# A minibinder interface on an actinomycete IclR family regulator

The target is an IclR family transcriptional regulator from Actinomycetes, possibly a single domain of the full protein. Its binding site combines several β-strands with neighbouring helices and loops.

Target sequence: MGDVHCMVVVDRLDSSHAVRTFHQIGDTSPLHATSVGRAVLTHLSRAEVDEVVAGGLKRFGDTTITDPDALRADLAEVRWHGYALNINQYRPGVCAVAAPILDEDGTPLAALAVSLPDSRLDTGRLPELGRQVAAAAQEITSRRLG

Starting binder sequence: RSFIERLRIAFGGDEREAARFIRRIARRLDRAPDEATYVELAFYPSPELDGDISPAEIVRRFQRLVA

Here is the predicted structure of the unmutated complex.
């Protein structure tokens, strides 16, 4: 794992719907293959993105983004919308929507995500969910305490 | 410097208040319509700033703040 860029799950809130996922507190996840990862990756420098690409875009499933040009195009979409989508790209049957939490300089600190099983996905409602997650993440980003 | 330090700076020096605020916002998503089943918070420990800190230690530090 050395100097690998990754996300670390630090907190999890179970839904009242009791749907199981495979992410556990303490798990790490790759930047290119997860919604939390790409939410952060789109705010990293070109050099940092190049480091992630140079480390290899490992395939985890049929829809994992493994082409660097495709990844960069996806990151532009993430930057535009303010949230990233993961539809079966990291774990089969698992979908997620995530948005970044940034410091005052625009440097990413974290991402906030909602995960759900593929079977509960309503693609017509994904933009609304994305906006809700992005708004929550932005509320955290914009908070000033001093 | 550590990711906790970056968080503290972002929230004006009260890292416990910052961590609890973040968790409170995340909890509001737990009540999302039918499709929201699992809310998670994931940190990005940068290799330049946090490369020596293990994932387990990052989790321990955050969990201590919200306890």
């Amino acid at each position: 794992m050395g100097d690998v860029h990754c996300m670390v799950v630090v907190d999890r809130l179970d839904s009242s719907h009791a749907v199981r996922t495979f992410h556990q507190i303490g798990d790490t996840s790759p930047l290119h293959a997860t919604s939390v990862g790409r939410a952060v990756l789109t705010h990293l420098s070109r050099a940092e993105v190049d480091e992630v690409v140079a480390g290899g875009l490992k395939r985890f499933g049929d829809t994992t983004i493994t082409d660097p040009d495709a990844l960069r195009a996806d990151l532009a979409e993430v930057r535009w919308h303010g949230y990233a989508l993961n539809i079966n790209q990291y774990r089969p049957g698992v979908c997620a929507v995530a948005a970044p939490i940034l410091d005052e300089d625009g440097t990413p600190l974290a991402a906030l995500a909602v995960s759900l099983p593929d079977s509960r996905l309503d693609t017509g409602r994904l933009p609304e969910l994305g906006r809700q997650v992005a708004a929550a993440a932005q509320e955290i980003t914009s908070r000033r305490l001093g | 410097r550590s990711f906790i330090e970056r968080l503290r700076i972002a929230f004006g020096g009260d890292e416990r208040e910052a961590a609890r605020f973040i968790r409170r916002i995340a909890r509001r998503l737990d009540r999302a319509p039918d499709e929201a089943t699992y809310v998670e918070l994931a940190f990005y420990p940068s290799p330049e700033l946090d490369g020596d800190i293990s994932p387990a230690e990052i989790v321990r530090r955050f969990q201590r703040l919200v306890a």

The 67-residue binder threads its single strand between target strands, pairing with V8–L13 on one side and L109–S115 on the other. Binder helix 2 lies against the target helix bearing A136 and I140, and binder helix 4 covers target V8 and V10. All structures and binding outcomes here are computed, and none has been measured. Each design is compared with the template, the best design up to that point, and substitutions always refer to the binder.

## The strand and the approach from helix 2

Design 1 combines A36D with L41F, and predicted affinity is essentially unchanged. Loop residue 36, previously without a stable contact, forms a salt bridge with target R120. On the strand, F41 keeps the leucine's backbone hydrogen bonds and packing against target V10, and also reaches target I101 and A110. The added contacts bring no net benefit, so the starting design remains the template.

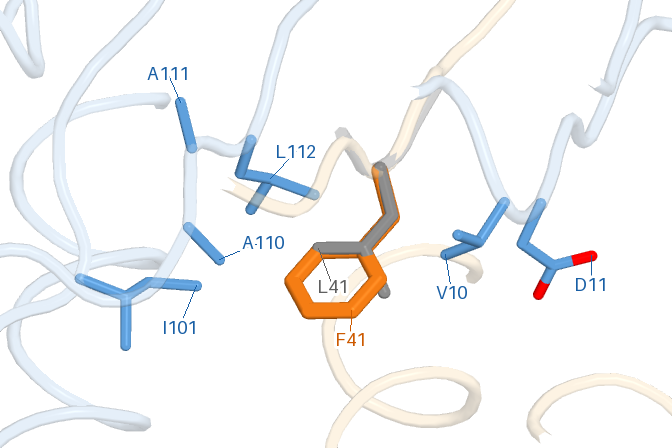
L41F beside target V10, I101 and A110, with the old side chain in gray, the new one in orange and target residues in blue. Each close-up shows one of several predicted models, with close polar atoms joined by dashes; some don't hold up in repeat predictions, and the text doesn't count them.

With D30E and D34E, design 2 comes out level in the prediction and is not adopted. The longer E30 in helix 2 extends from target D14 to L13 and S15, hydrogen bonding to the S15 backbone. Loop residue 34 loses a marginal contact with target R120. Both substitutions preserve charge, which may explain the tolerance.

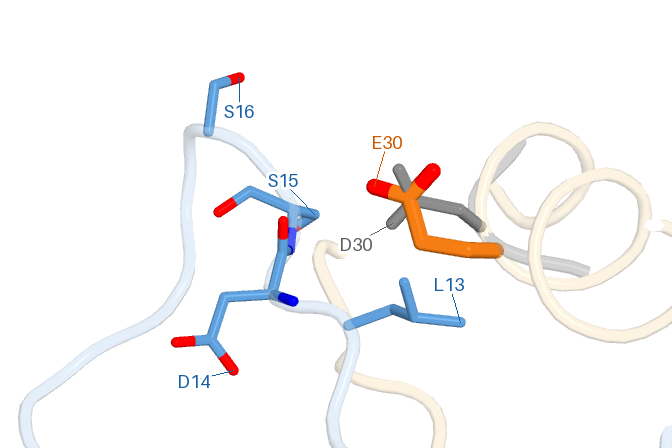
D30E next to target L13, D14 and S15.

Design 3 introduces E40L and P45Y on the strand, and predicted affinity increases. L40 gives up the glutamate's contact with target V9 and hydrogen bond to H23, but packs against target R12, H23 and S115. Where proline touched only target V8, Y45 also contacts V4 and C6 and forms a backbone hydrogen bond with C6. Unlike proline, tyrosine has a backbone NH, so it plausibly extends the strand pairing. Either substitution could be responsible, and both enter the template.

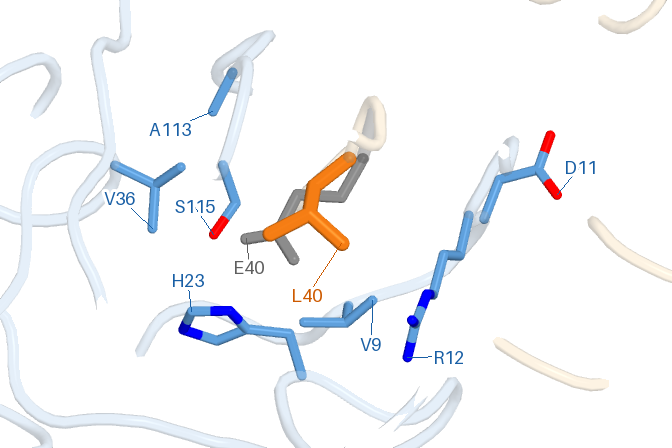
E40L among target V9, R12, H23 and S115.

## Side chains along the paired strand

I25H and L41Q put design 4 behind in the prediction. In helix 2, H25 gains a hydrogen bond to target E139 but loses the isoleucine's packing on A136. Q41 leaves target V10 and D11 for M7, V8, V9 and V36, and pairs with target A111, suggesting that the strand has slipped. Polar side chains probably suit these nonpolar surfaces poorly.

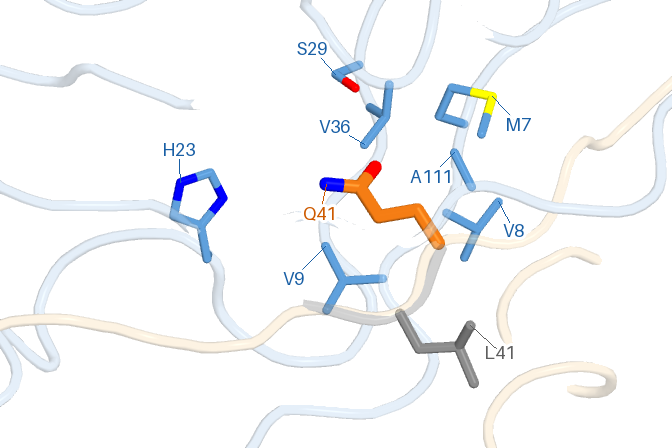
L41Q with target M7, V8, V9, V36 and A111.

Predicted affinity decreases for design 5, which carries L7I, R27N and Y45E. Residue 7 in helix 1 had little target contact to lose, while N27 in helix 2 only grazes target L13, against which the arginine packed. E45 retains the backbone bond to target C6 but loses the ring's packing on V4, C6 and V8. The loss of nonpolar contact at either site could account for the decline.

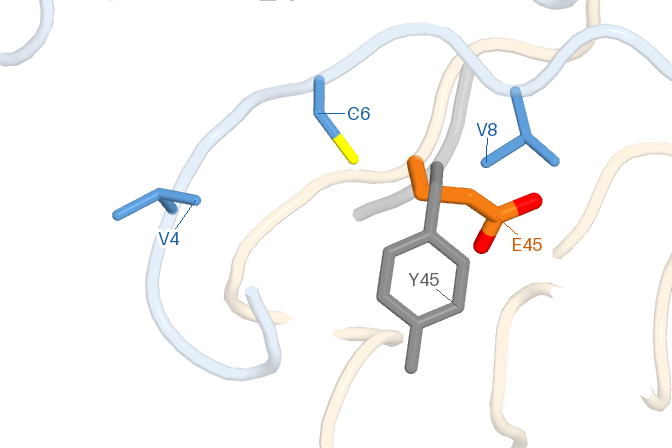
Y45E beside target V4, C6 and V8.

Design 6 pairs L41F with F62L and comes out far behind in the prediction. F41 again reaches target I101 and A110. In helix 4, L62 still touches target V10 but no longer covers D11 as the phenylalanine did. Because L41F was tolerated in design 1, F62L is the likelier cause, although the template and accompanying substitution differ.

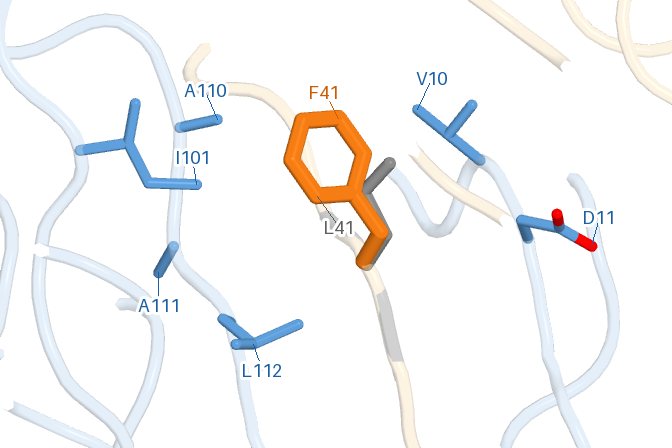
L41F near target V10, D11, I101 and A110.

For design 7, with E35Y and P47L, predicted affinity decreases sharply. In the template, loop residue E35 brushes target R120, and P47 in helix 3 rests on target V4 and H5. The variant cannot be placed reliably on the target, so its contacts offer no explanation.

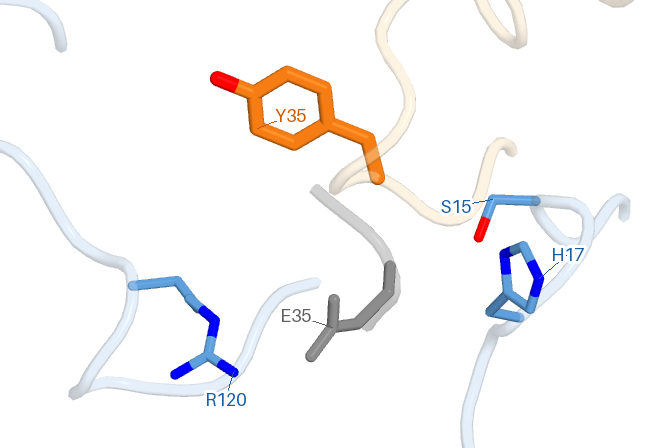
E35Y near target S15, H17 and R120, with the variant superimposed on the template's pose.

V39I and F62M leave design 8 behind in the prediction. On the strand, I39 keeps its backbone bond to target L13 and adds side-chain packing there. M62, like L62, contacts target V10 but loses D11. The repeated pattern suggests that position 62 benefits from a broad aromatic ring, though neither design isolates it.

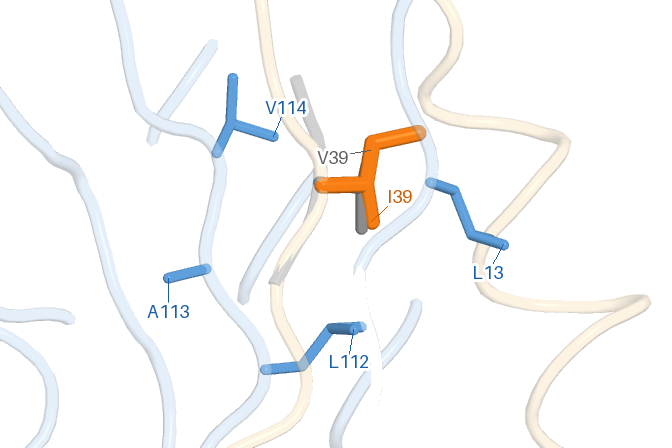
V39I beside target L13, L112 and V114.

## Helix 2 and the neighbouring strand

Design 9 carries F21V, I25L and E35D, and predicted affinity decreases. F21 packed on target I140 and R143, and I25 on target A136, E139 and I140, but neither replacement holds a stable contact. D35 moves against target R120, evidently without compensating. Helix 2 seems to depend on side-chain size and shape here, since both replacements are still hydrophobic.

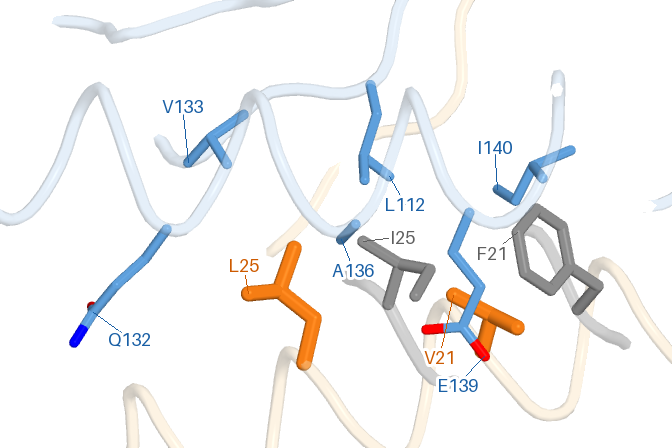
I25L and F21V facing target A136, E139 and I140, with the template binder superimposed on the new pose.

R23A and L41I leave predicted affinity about the same in design 10, and the template stands. A23 in helix 2 loses the salt bridge to target D11 and most of the contact with L13. I41 preserves the strand pairing and the packing on target V10, and also touches D11. The salt bridge appears dispensable, unless the isoleucine offsets its loss.

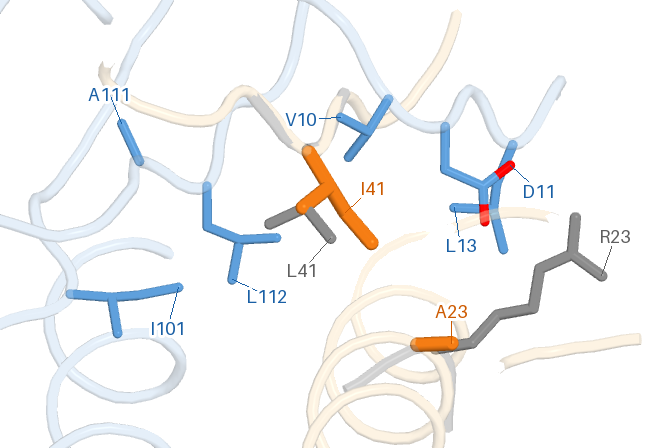
L41I and R23A around target V10, D11 and L13.

Design 11, with A26M and V39F, also ties with the template in the prediction and is set aside. M26 in helix 2 packs on target D11, L13 and L112, where alanine made little contact, and F39 adds packing on target S15 and V114. Meanwhile, binder L29 loses target Q132 and V133, so the extra bulk may simply trade one contact for another.

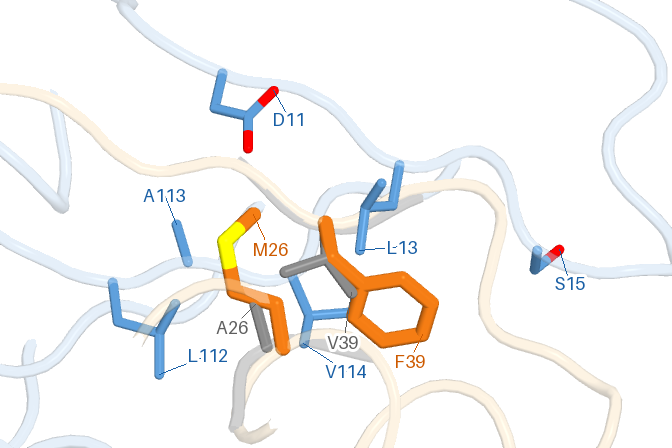
V39F and A26M near target D11, L13, S15, L112 and V114.

The combination of R28W and A42P puts design 12 far behind in the prediction. W28 in helix 2 exchanges the salt bridge to target E139 for packing on L112 and A136. P42 keeps the alanine's contacts and adds target V9. However, proline cannot donate a backbone hydrogen bond and may strain the strand, so either substitution could be costly.

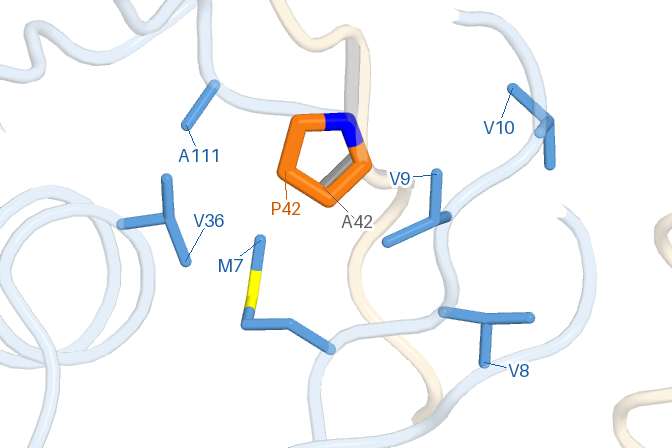
A42P among target M7, V9, V36 and A111.

Predicted affinity decreases steeply in design 13, which contains A26N, R28G and E35P. N26 loses the alanine's light contact with target L13 and L112, and G28 loses the salt bridge to target E139. P35 shifts from the edge of target R120 to graze S15 and S16. That salt bridge is again missing from a poor design, but glycine may also destabilize helix 2 and proline may constrain the loop.

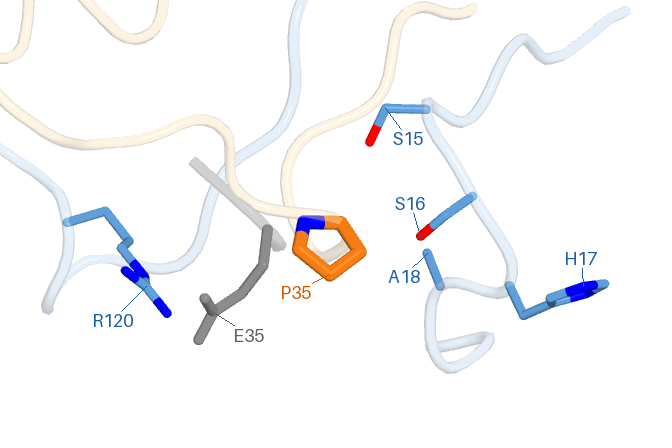
E35P near target S15, S16 and R120.

## The start of the strand and the patch around target D11

With R23E and Y38W, design 14 comes out far behind in the prediction. E23 replaces the salt bridge to target D11 with a like charge. On the strand, W38 spreads onto target R20, F22, L116 and P117, but loses the tyrosine's packing on R12 and hydrogen bonds to F22 and H23. Since R23A was tolerated in design 10, charge repulsion or a poorly fitting tryptophan is a likelier cause than the missing bridge alone.

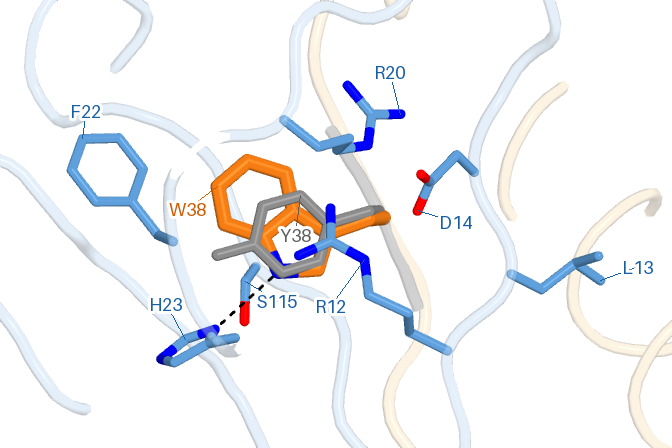
Y38W among target R12, D14, R20, F22, H23 and S115.

Design 15 combines Y38S with F62W, and predicted affinity increases. S38 sheds the tyrosine's extensive packing but hydrogen bonds to target R12 and keeps the backbone pairing with S115. W62 covers target V10 and D11 as phenylalanine did, and adds a hydrogen bond to D11, presumably through its indole NH. This fits the suggested preference for an aromatic at 62, although the serine may contribute too. Both substitutions join the template.

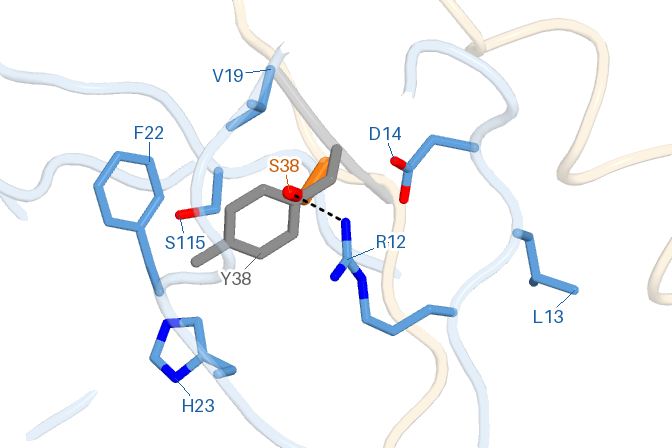
Y38S beside target R12, D14, F22, H23 and S115.

P33A, T37D and F43I bring design 16 out ahead in the prediction, making it the new template. Whereas T37 packed on target V114, D37 forms backbone hydrogen bonds with target S15 and S115, touches A18 and makes a salt bridge with R120. I43, whose β-branched side chain suits a strand, packs on target V8 as well as V10. Loop residue 33 stays peripheral, shifting from target S16 and A18 toward V114, L129 and Q132. Firmer anchoring of the strand's start is a plausible explanation, but the substitutions are not tested separately.

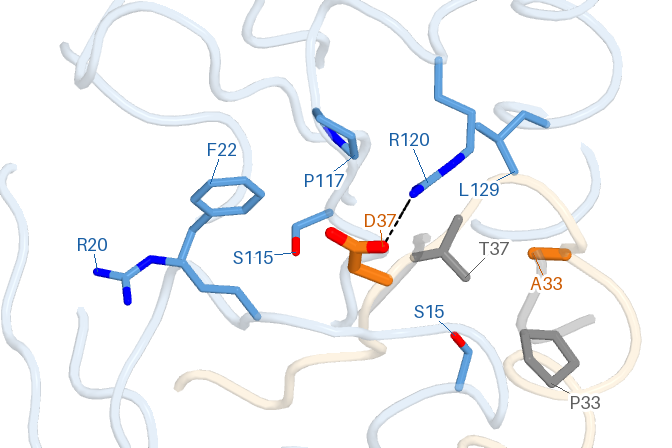
T37D and P33A near target S15, S115, R120 and L129.

Design 17 carries S38N, L40I and I43V, with no clear change in predicted affinity, and is not retained. N38 keeps the serine's hydrogen bond to target D14 and adds bonds to S115 and the F22 backbone. I40 adds packing on target A113, while the shorter V43 loses packing on target V8. The strand pairing persists, which may be why these conservative exchanges are tolerated.

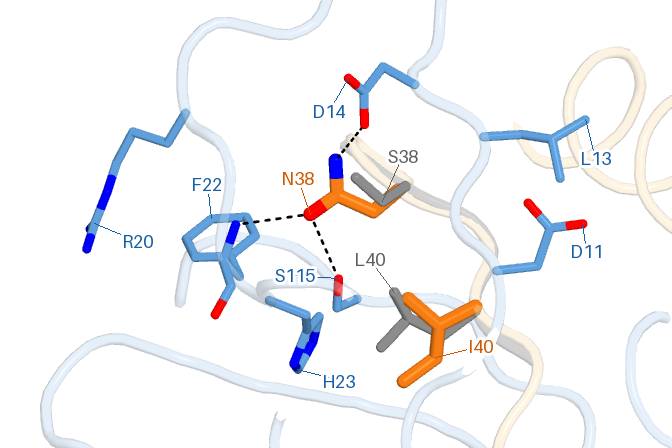
S38N and L40I near target D14, F22, H23 and S115.

## The complete interface

Design 16 is the best overall, carrying P33A, T37D, Y38S, E40L, F43I, P45Y and F62W. It comes out far ahead of the starting design in the prediction, with a confidently modelled interface.

Final binder sequence: RSFIERLRIAFGGDEREAARFIRRIARRLDRAADEADSVLLAIYYSPELDGDISPAEIVRRWQRLVA

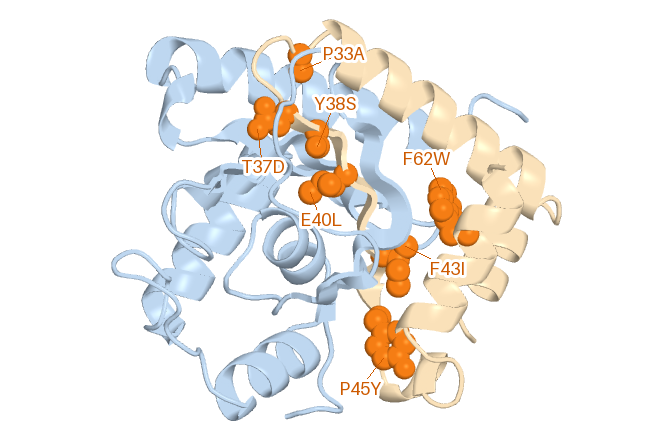
The final complex, with the target in pale blue, the binder in pale orange and side chains that differ from the start as orange spheres.

The predictions favor a binder strand that pairs with the target from residue 37 through 45, without proline at 42 or 45. Along it, they favor an aspartate at 37 facing target R120, a small polar residue at 38, and nonpolar side chains at 40, 41 and 43. Tyrosine at 45 covers target C6 and V8, while Y44, never varied, packs on target M7, L31, V40 and L44. In helix 4, the preferred residue at 62 is aromatic, with tryptophan both covering target V10 and hydrogen bonding to D11. In helix 2, the favored designs keep F21, I25 and L29 against the target helix and R28 paired with target E139.

Substitutions to avoid include glutamine at 41, glutamate at 23 or 45, tryptophan at 38, aliphatic residues at 62, and the replacements tried at 21, 25 and 28. Because every design changes several residues, these preferences are inferences, and extra contacts alone do not reliably increase predicted affinity.